Reading a minibinder's interface with an OTU domain

The starting design is a 73-residue minibinder set against an OTU domain-containing protein from Streblomastix strix. It sits with its third helix and the following loop along the target's strands and nearby helices, while its first helix touches one edge of the site.

Target: MRNIQVQTQNSVPDEIEIMRQEVQLIGGTVRNNRGMGNCLFYAIADQLHRLGVTAATVRRDTCQYLLDHMQENIELFDETESIENYGKRMQQNGEYGDRRLFRAICNLYHVRIRIRMVNNVTFEQGDDHDPIIEIGYVSRIHYVSIRFD

Starting design: MIKTIKELAVAAYDIFLDLKKADPDIPDDELEQKIYDQAAEKASDLITEDQIQEAAEIIMEFGNGNKGMRAVR

Modelled complex:
Amino acid sequence: MRNIQVQTQNSVPDEIEIMRQEVQLIGGTVRNNRGMGNCLFYAIADQLHRLGVTAATVRRDTCQYLLDHMQENIELFDETESIENYGKRMQQNGEYGDRRLFRAICNLYHVRIRIRMVNNVTFEQGDDHDPIIEIGYVSRIHYVSIRFD
Amino acid sequence: MIKTIKELAVAAYDIFLDLKKADPDIPDDELEQKIYDQAAEKASDLITEDQIQEAAEIIMEFGNGNKGMRAVR
């Protein structure tokens, strides 16, 4: 059955549409991506577009940075998976990136990451002297880029 | 009194910081439950239990074990 219509009668707006509205009010634009396990790296690469990096390059270089700087990131890991196993697994295309990469991304690219969620709930990681890149986090799984060009 | 989801997230983060200061070795399950319980005490009738639980989970995801992460007010 071909379903080319979105039936929204009585539906709750999904988080990406809520975020688009909230971001528009402050002069920004949400840039979505095709998602799946690459969404964090697409969002970061979009924020770093002036560097010409791809999502694959962001994944490779962030994971290598994490493996090269395990001591400063060890607190993010518990007994369920070692930082070494995580870093090696995360090199694989399609593996979902998560919060355990943010410090490495900040340190590798010298950026401050602002993570926006619906209802203007916002977190920030990074050095106060570094420029901000902004990503959105929707439905506890999907990352998007937020631009203010 | 907490009336919005943003206020809830900020309050839950402040509760998290206080709990970690008082007991740096608090187990994760206990930490999350205490964030929930204390946020629920401050929440108005406009805030649902599911929203409080989601806030506690978000704080655990972004704040716990991650020095330098902070909530933006």
């Amino acid at each position: 059955m071909r379903n080319i219509q979105v039936q929204t009668q009585n539906s709750v707006p999904d988080e990406i549409e809520i975020m688009r509205q909230e971001v528009q009010l402050i002069g920004g634009t949400v840039r979505n991506n095709r998602g799946m396990g690459n969404c964090l790296f697409y969002a970061i690469a979009d924020q770093l577009h002036r560097l010409g990096v791809t999502a694959a390059t962001v994944r490779r270089d962030t994971c290598q940075y994490l493996l090269d700087h395990m001591q400063e990131n060890i607190e993010l890991f518990d007994e369920t998976e070692s930082i070494e196993n995580y870093g090696k697994r995360m090199q694989q295309n399609g593996e979902y990136g998560d919060r355990r990469l943010f410090r490495a991304i900040c340190n590798l690219y010298h950026v401050r990451i602002r993570i926006r969620m619906v209802n203007n709930v916002t977190f920030e990681q990074g050095d106060d002297h570094d420029p901000i890149i902004e990503i959105g986090y929707v439905s506890r799984i999907h990352y998007v880029s937020i631009r203010f060009d | 009194m907490i009336k919005t989801i943003k206020e809830l997230a900020v309050a839950a983060y402040d509760i998290f910081l206080d709990l970690k200061k008082a007991d740096p070795d608090i187990p994760d399950d206990e930490l999350e439950q205490k964030i929930y319980d204390q946020a629920a005490e401050k929440a108005s009738d406009l805030i649902t239990e599911d929203q409080i639980q989601e806030a506690a989970e978000i704080i655990m995801e972004f704040g716990n074990g991650n020095k330098g992460m902070r909530a933006v007010r």

Every structure here is modelled, and every effect on binding is a computational judgement of that model, with nothing measured. Each trial alters the template, meaning the best design so far. Changes always name binder residues.

Trial 1. Is the variant with I5P and K67P predicted to bind worse than the template?

Result: No, they are comparable, and the template stays. In the first helix, P5 rests against target N119 as isoleucine does. In the loop, P67 keeps a backbone hydrogen bond to target R103 but gives up those to E75 and Q125, and binder N66 loses its bond to R103. These links appear to have some slack.

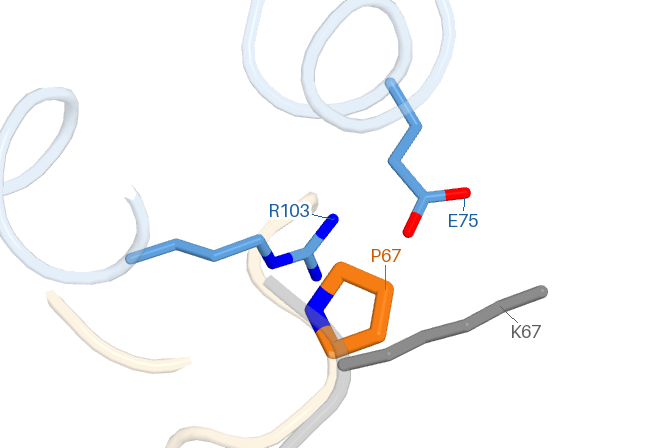
K67P beside target E75 and R103, with the old side chain gray, the new one orange and target residues blue. Each close-up shows one of several predicted models, with close polar atoms joined by dashes; the text counts only contacts that most of the models share.

Trial 2. R70I would impair predicted recognition of the target: true?

Result: True, and severely, so it is dropped. The loop's R70 forms salt bridges with target E124 and D128 and a hydrogen bond to the G126 backbone. Isoleucine keeps only the backbone pairing with E124, and binder E61 also loses bonds to target Y137 and R140. This acidic patch probably needs a long, positive partner.

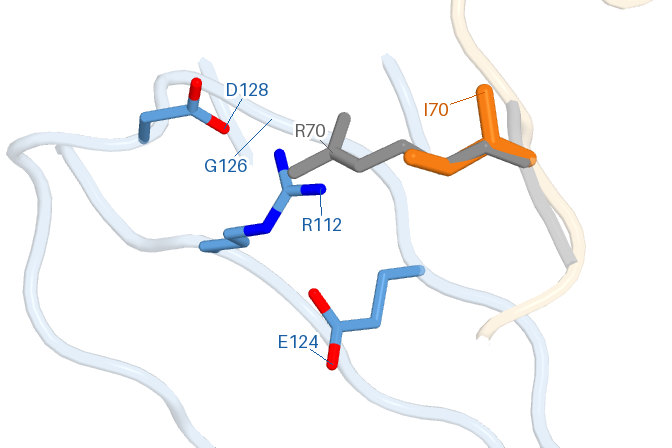
R70I with target R112, E124, G126 and D128.

Trial 3. Is modelled binding tighter or looser after I58L and N66D?

Result: Looser, and neither is kept. In the third helix, L58 still lies against target M117 and F123. In the loop, D66 loses asparagine's contact with target L76 and hydrogen bonds to R103 and Q125, and brings a negative charge near E75. Repulsion is a plausible cause, though the two changes are not separated.

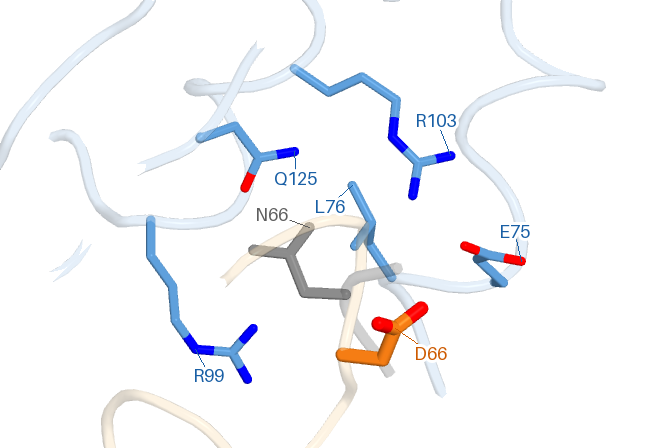
N66D with target E75, L76, R99, R103 and Q125.

Trial 4. Is predicted binding better after E61D, or not?

Result: Not. It is worse, and the template stands. From the third helix, E61 forms a salt bridge with target R140 while touching and hydrogen bonding to Y137. Aspartate keeps the bridge but loses Y137, presumably because it is one carbon shorter.

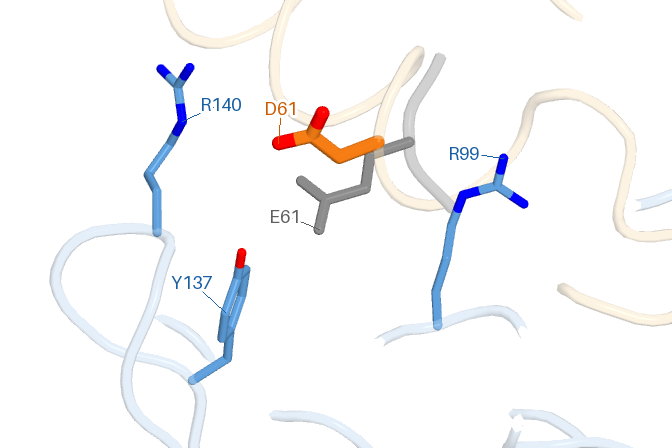
E61D with target R99, Y137 and R140.

Trial 5. How would you characterise the computed outcome of K6M with E54P?

Result: Greatly impaired binding, so both are discarded. In the template, K6 hydrogen bonds to the backbone of target N120, and E54 lies near the like-charged target E15. The variant cannot be placed reliably, leaving its contacts unknown. Proline may disrupt the third helix, but that is an inference from general chemistry.

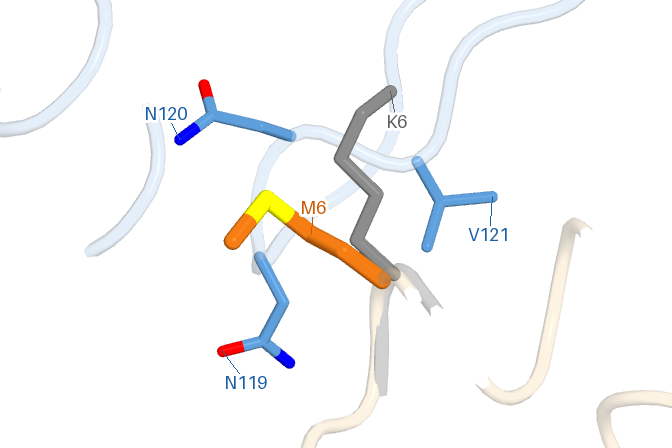
K6M overlaid on the template's pose, with target N119, N120 and V121.

Trial 6. Is the variant with I59R and V72L expected to retain less affinity than the template?

Result: Yes, far less, and it is set aside. In the third helix, I59 nestles against target F123, which arginine only grazes. Near the binder's end, L72 keeps the backbone bond to target T122 but trades F123 for R114. Binder K67 also loses hold of target E75 and R103. A charge beside the aromatic ring or a displaced loop could be responsible.

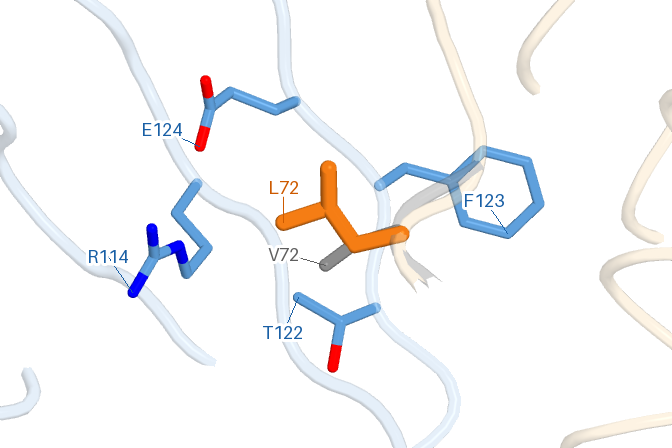
V72L with target R114, T122, F123 and E124.

Trial 7. Is the variant with I5Y and E61K modelled as a worse binder than the template?

Result: Yes, much worse, so neither carries forward. Y5 adds target V121 to the contact with N119. K61 still reaches target Y137 but cannot form a salt bridge with the positive R140. The charge reversal is the likelier cause, although it is not isolated here.

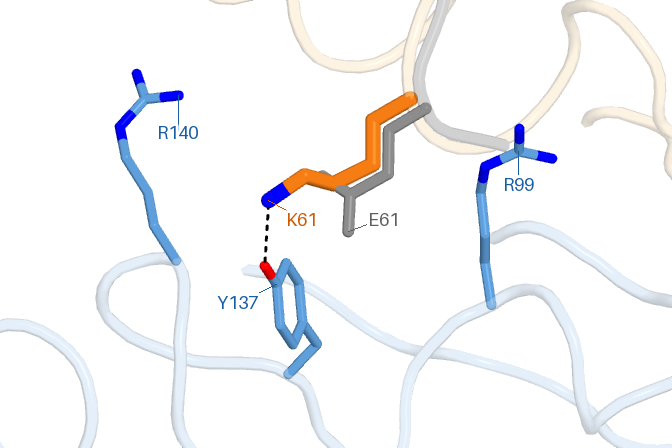
E61K with target R99, Y137 and R140.

Trial 8. F62L would impair predicted recognition: true?

Result: Not true. Recognition improves, and this becomes the template. In the third helix, F62 touches target R99, F102, I115, M117, F123 and Y137, whereas leucine touches only F123. Elsewhere, binder Y13 meets F123 and binder N64 gains a backbone hydrogen bond to R99. The smaller side chain may let the binder settle more comfortably, and broad contact alone proves a poor guide.

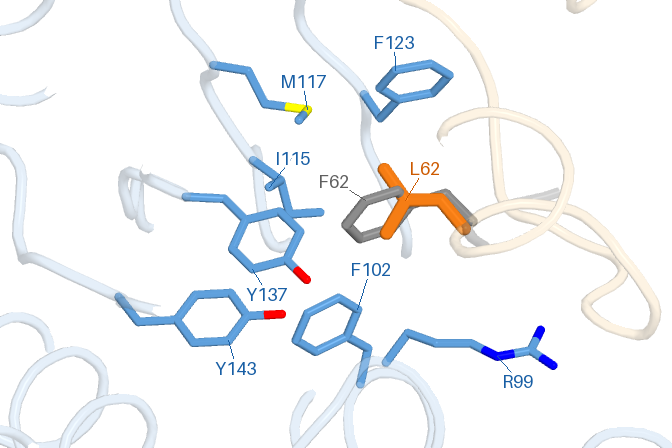
F62L with target R99, F102, I115, M117, F123, Y137 and Y143.

Trial 9. Tighter or looser predicted binding after E61R?

Result: Much looser, and E61 stays. Arginine keeps the backbone bond to target R99, but loses Y137 and replaces the salt bridge to R140 with a like-charge encounter. A new contact between binder L62 and target M117 evidently does not compensate.

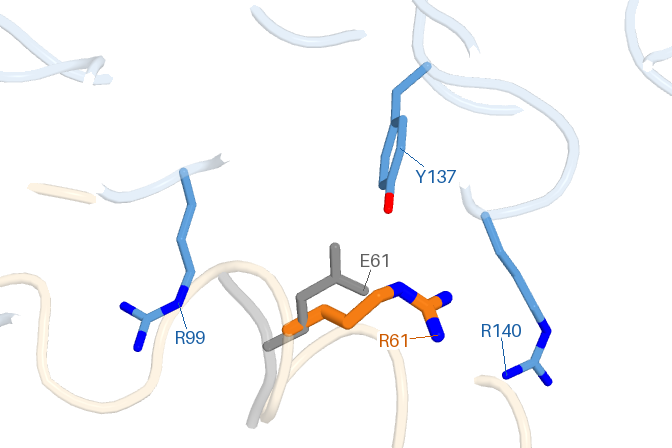
E61R with target R99, Y137 and R140.

Trial 10. Is computed binding better after R70Y, or not?

Result: Not. It is far worse, and R70 stays. No dependable bound arrangement emerges, so tyrosine's contacts cannot be read. Like isoleucine, it lacks the charge to pair with target E124 and D128, which may explain both outcomes.

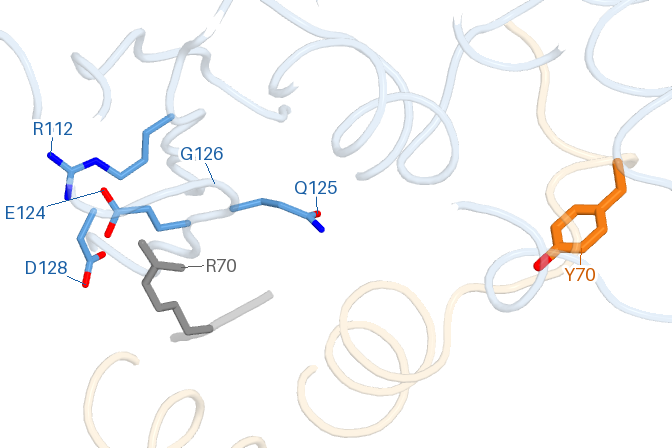
R70Y overlaid on the template's pose, with target R112, E124, Q125, G126 and D128.

Trial 11. How would you describe the predicted outcome of E61Q?

Result: Strongly impaired binding, with the template retained. Glutamine is close to glutamate in shape and preserves the contacts with target R99 and Y137, while binder L62 gains M117. What disappears is the salt bridge to R140. Together with aspartate's smaller setback, this suggests that negative charge matters most here, and reach next.

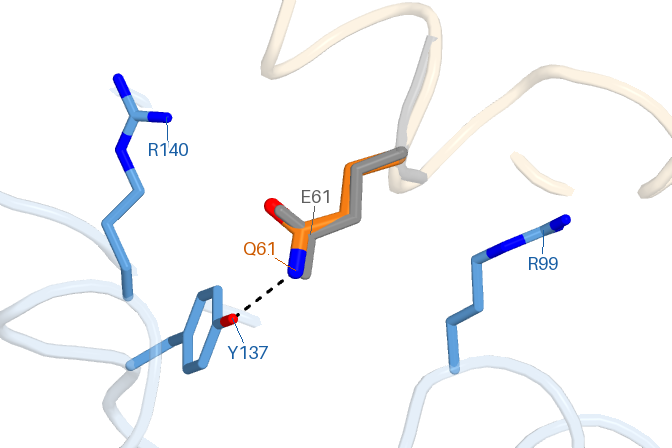
E61Q with target R99, Y137 and R140.

Trial 12. Does the variant with G63T and A71V retain less predicted affinity than the template?

Result: No, it holds more, and both changes enter the template. At the end of the third helix, G63 only brushes target R99, whereas threonine leans on F123. In the loop, valine meets F123 as alanine does, with more nonpolar bulk. Binder Y13 leaves F123 and binder K67 no longer rests against target E75. A snugger fit around F123 may explain the gain, but neither change can claim it alone.

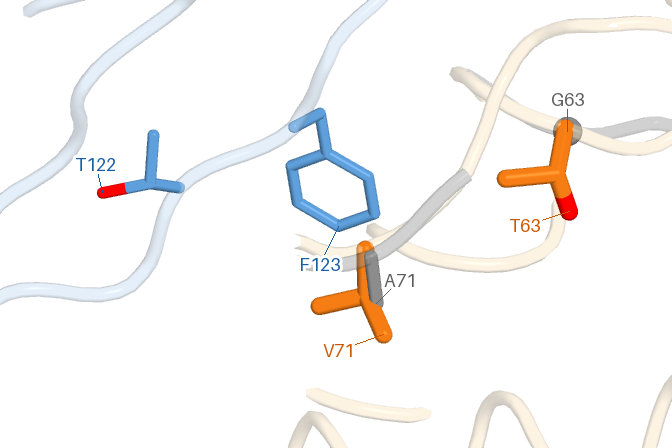
G63T and A71V with target T122 and F123.

Trial 13. Is the V72P variant predicted to bind worse than the template?

Result: Yes, far worse, and it is dropped. V72 lies along target T122, F123 and E124, pairing its backbone with that of T122. The variant has no trustworthy placement. Proline lacks a backbone NH and restricts the chain's shape, so it probably spoils this strand-like pairing.

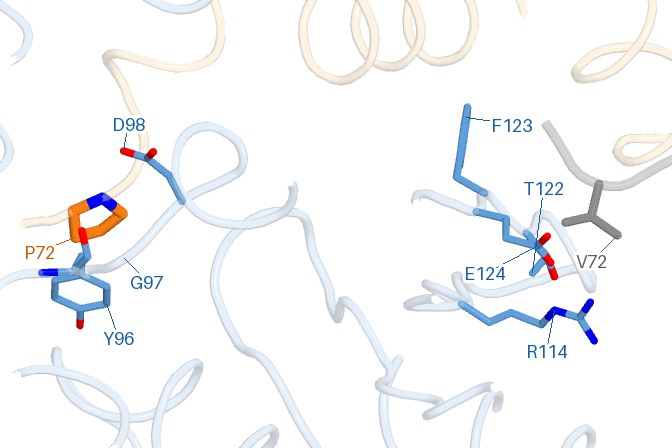
V72P overlaid on the template's pose, with target Y96, G97, D98, R114, T122, F123 and E124.

Trial 14. I59V would impair modelled recognition: true?

Result: Not true. Recognition stays about steady, and the template keeps I59. The shorter valine scarcely reaches target F123, so close contact from this position seems dispensable. Losing that contact is therefore unlikely to explain trial 6 by itself.

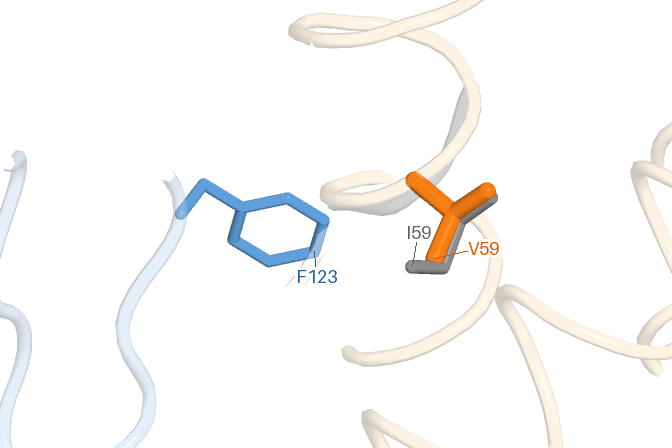
I59V with target F123.

Trial 15. Is binding expected to be tighter or looser after E54W?

Result: Neither, really, so E54 remains. In this template the glutamate only skims target R140, while tryptophan lies against M117 and V121. The contacts do not explain why the added nonpolar surface earns nothing.

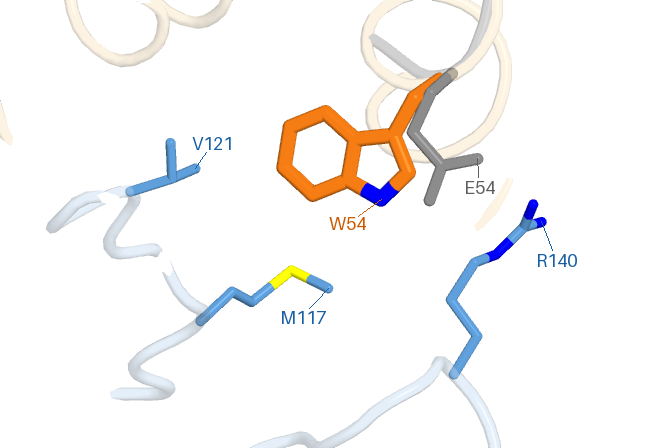
E54W with target M117, V121 and R140.

Trial 16. Is predicted binding better after K6E, or not?

Result: Not better, but about the same, and K6 remains. Glutamate gives up lysine's hydrogen bond to target N120 and makes only glancing contact with N119, N120 and V121. This first-helix bond seems to contribute little, which makes proline the stronger suspect in trial 5.

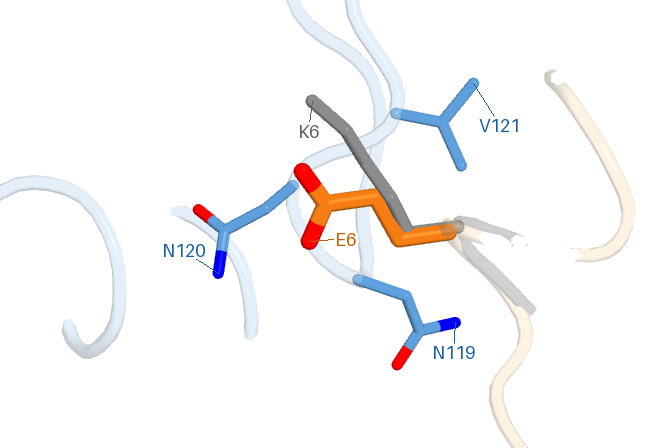
K6E with target N119, N120 and V121.

Trial 17. How would you characterise the modelled outcome of I5H?

Result: Essentially unchanged binding, and the template stays. Histidine rests on target N119 just as isoleucine and proline do, suggesting that this edge of the site is undemanding.

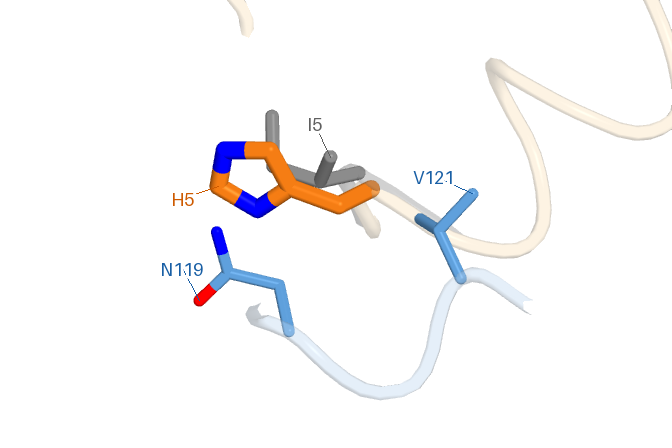
I5H with target N119 and V121.

The best design overall comes from trial 12 and carries F62L, G63T and A71V. It is predicted to bind far better than the starting design, with a confidently modelled interface.

Final design: MIKTIKELAVAAYDIFLDLKKADPDIPDDELEQKIYDQAAEKASDLITEDQIQEAAEIIMELTNGNKGMRVVR

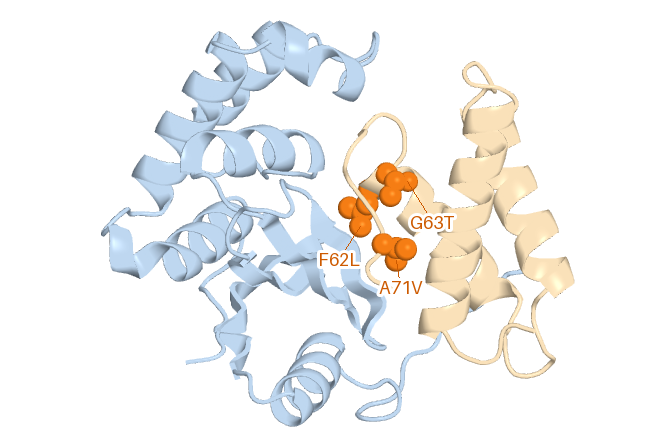
The whole final complex, with the target pale blue, the binder pale orange and side chains that differ from the start as orange spheres.

For this target, the predictions favor a nonpolar patch held between charged anchors. Binder position 61 wants glutamate, with the charge for target R140 and the length for Y137. Position 70 wants arginine facing target E124 and D128. Around target F123 they favor moderate side chains: leucine over phenylalanine at 62, and threonine at 63 together with valine at 71. Valine at 72 preserves the backbone pairing with target T122. Binder M69 also lies across this nonpolar surface, though it is untested.

The predictions argue against neutral or positive residues at 61, uncharged ones at 70 and proline at 72. From paired changes, they more tentatively discourage proline at 54, aspartate at 66 and arginine at 59 combined with leucine at 72. Positions 5, 6 and 67 appear tolerant, as do tryptophan at 54 and valine at 59, but none of these offers a predicted gain.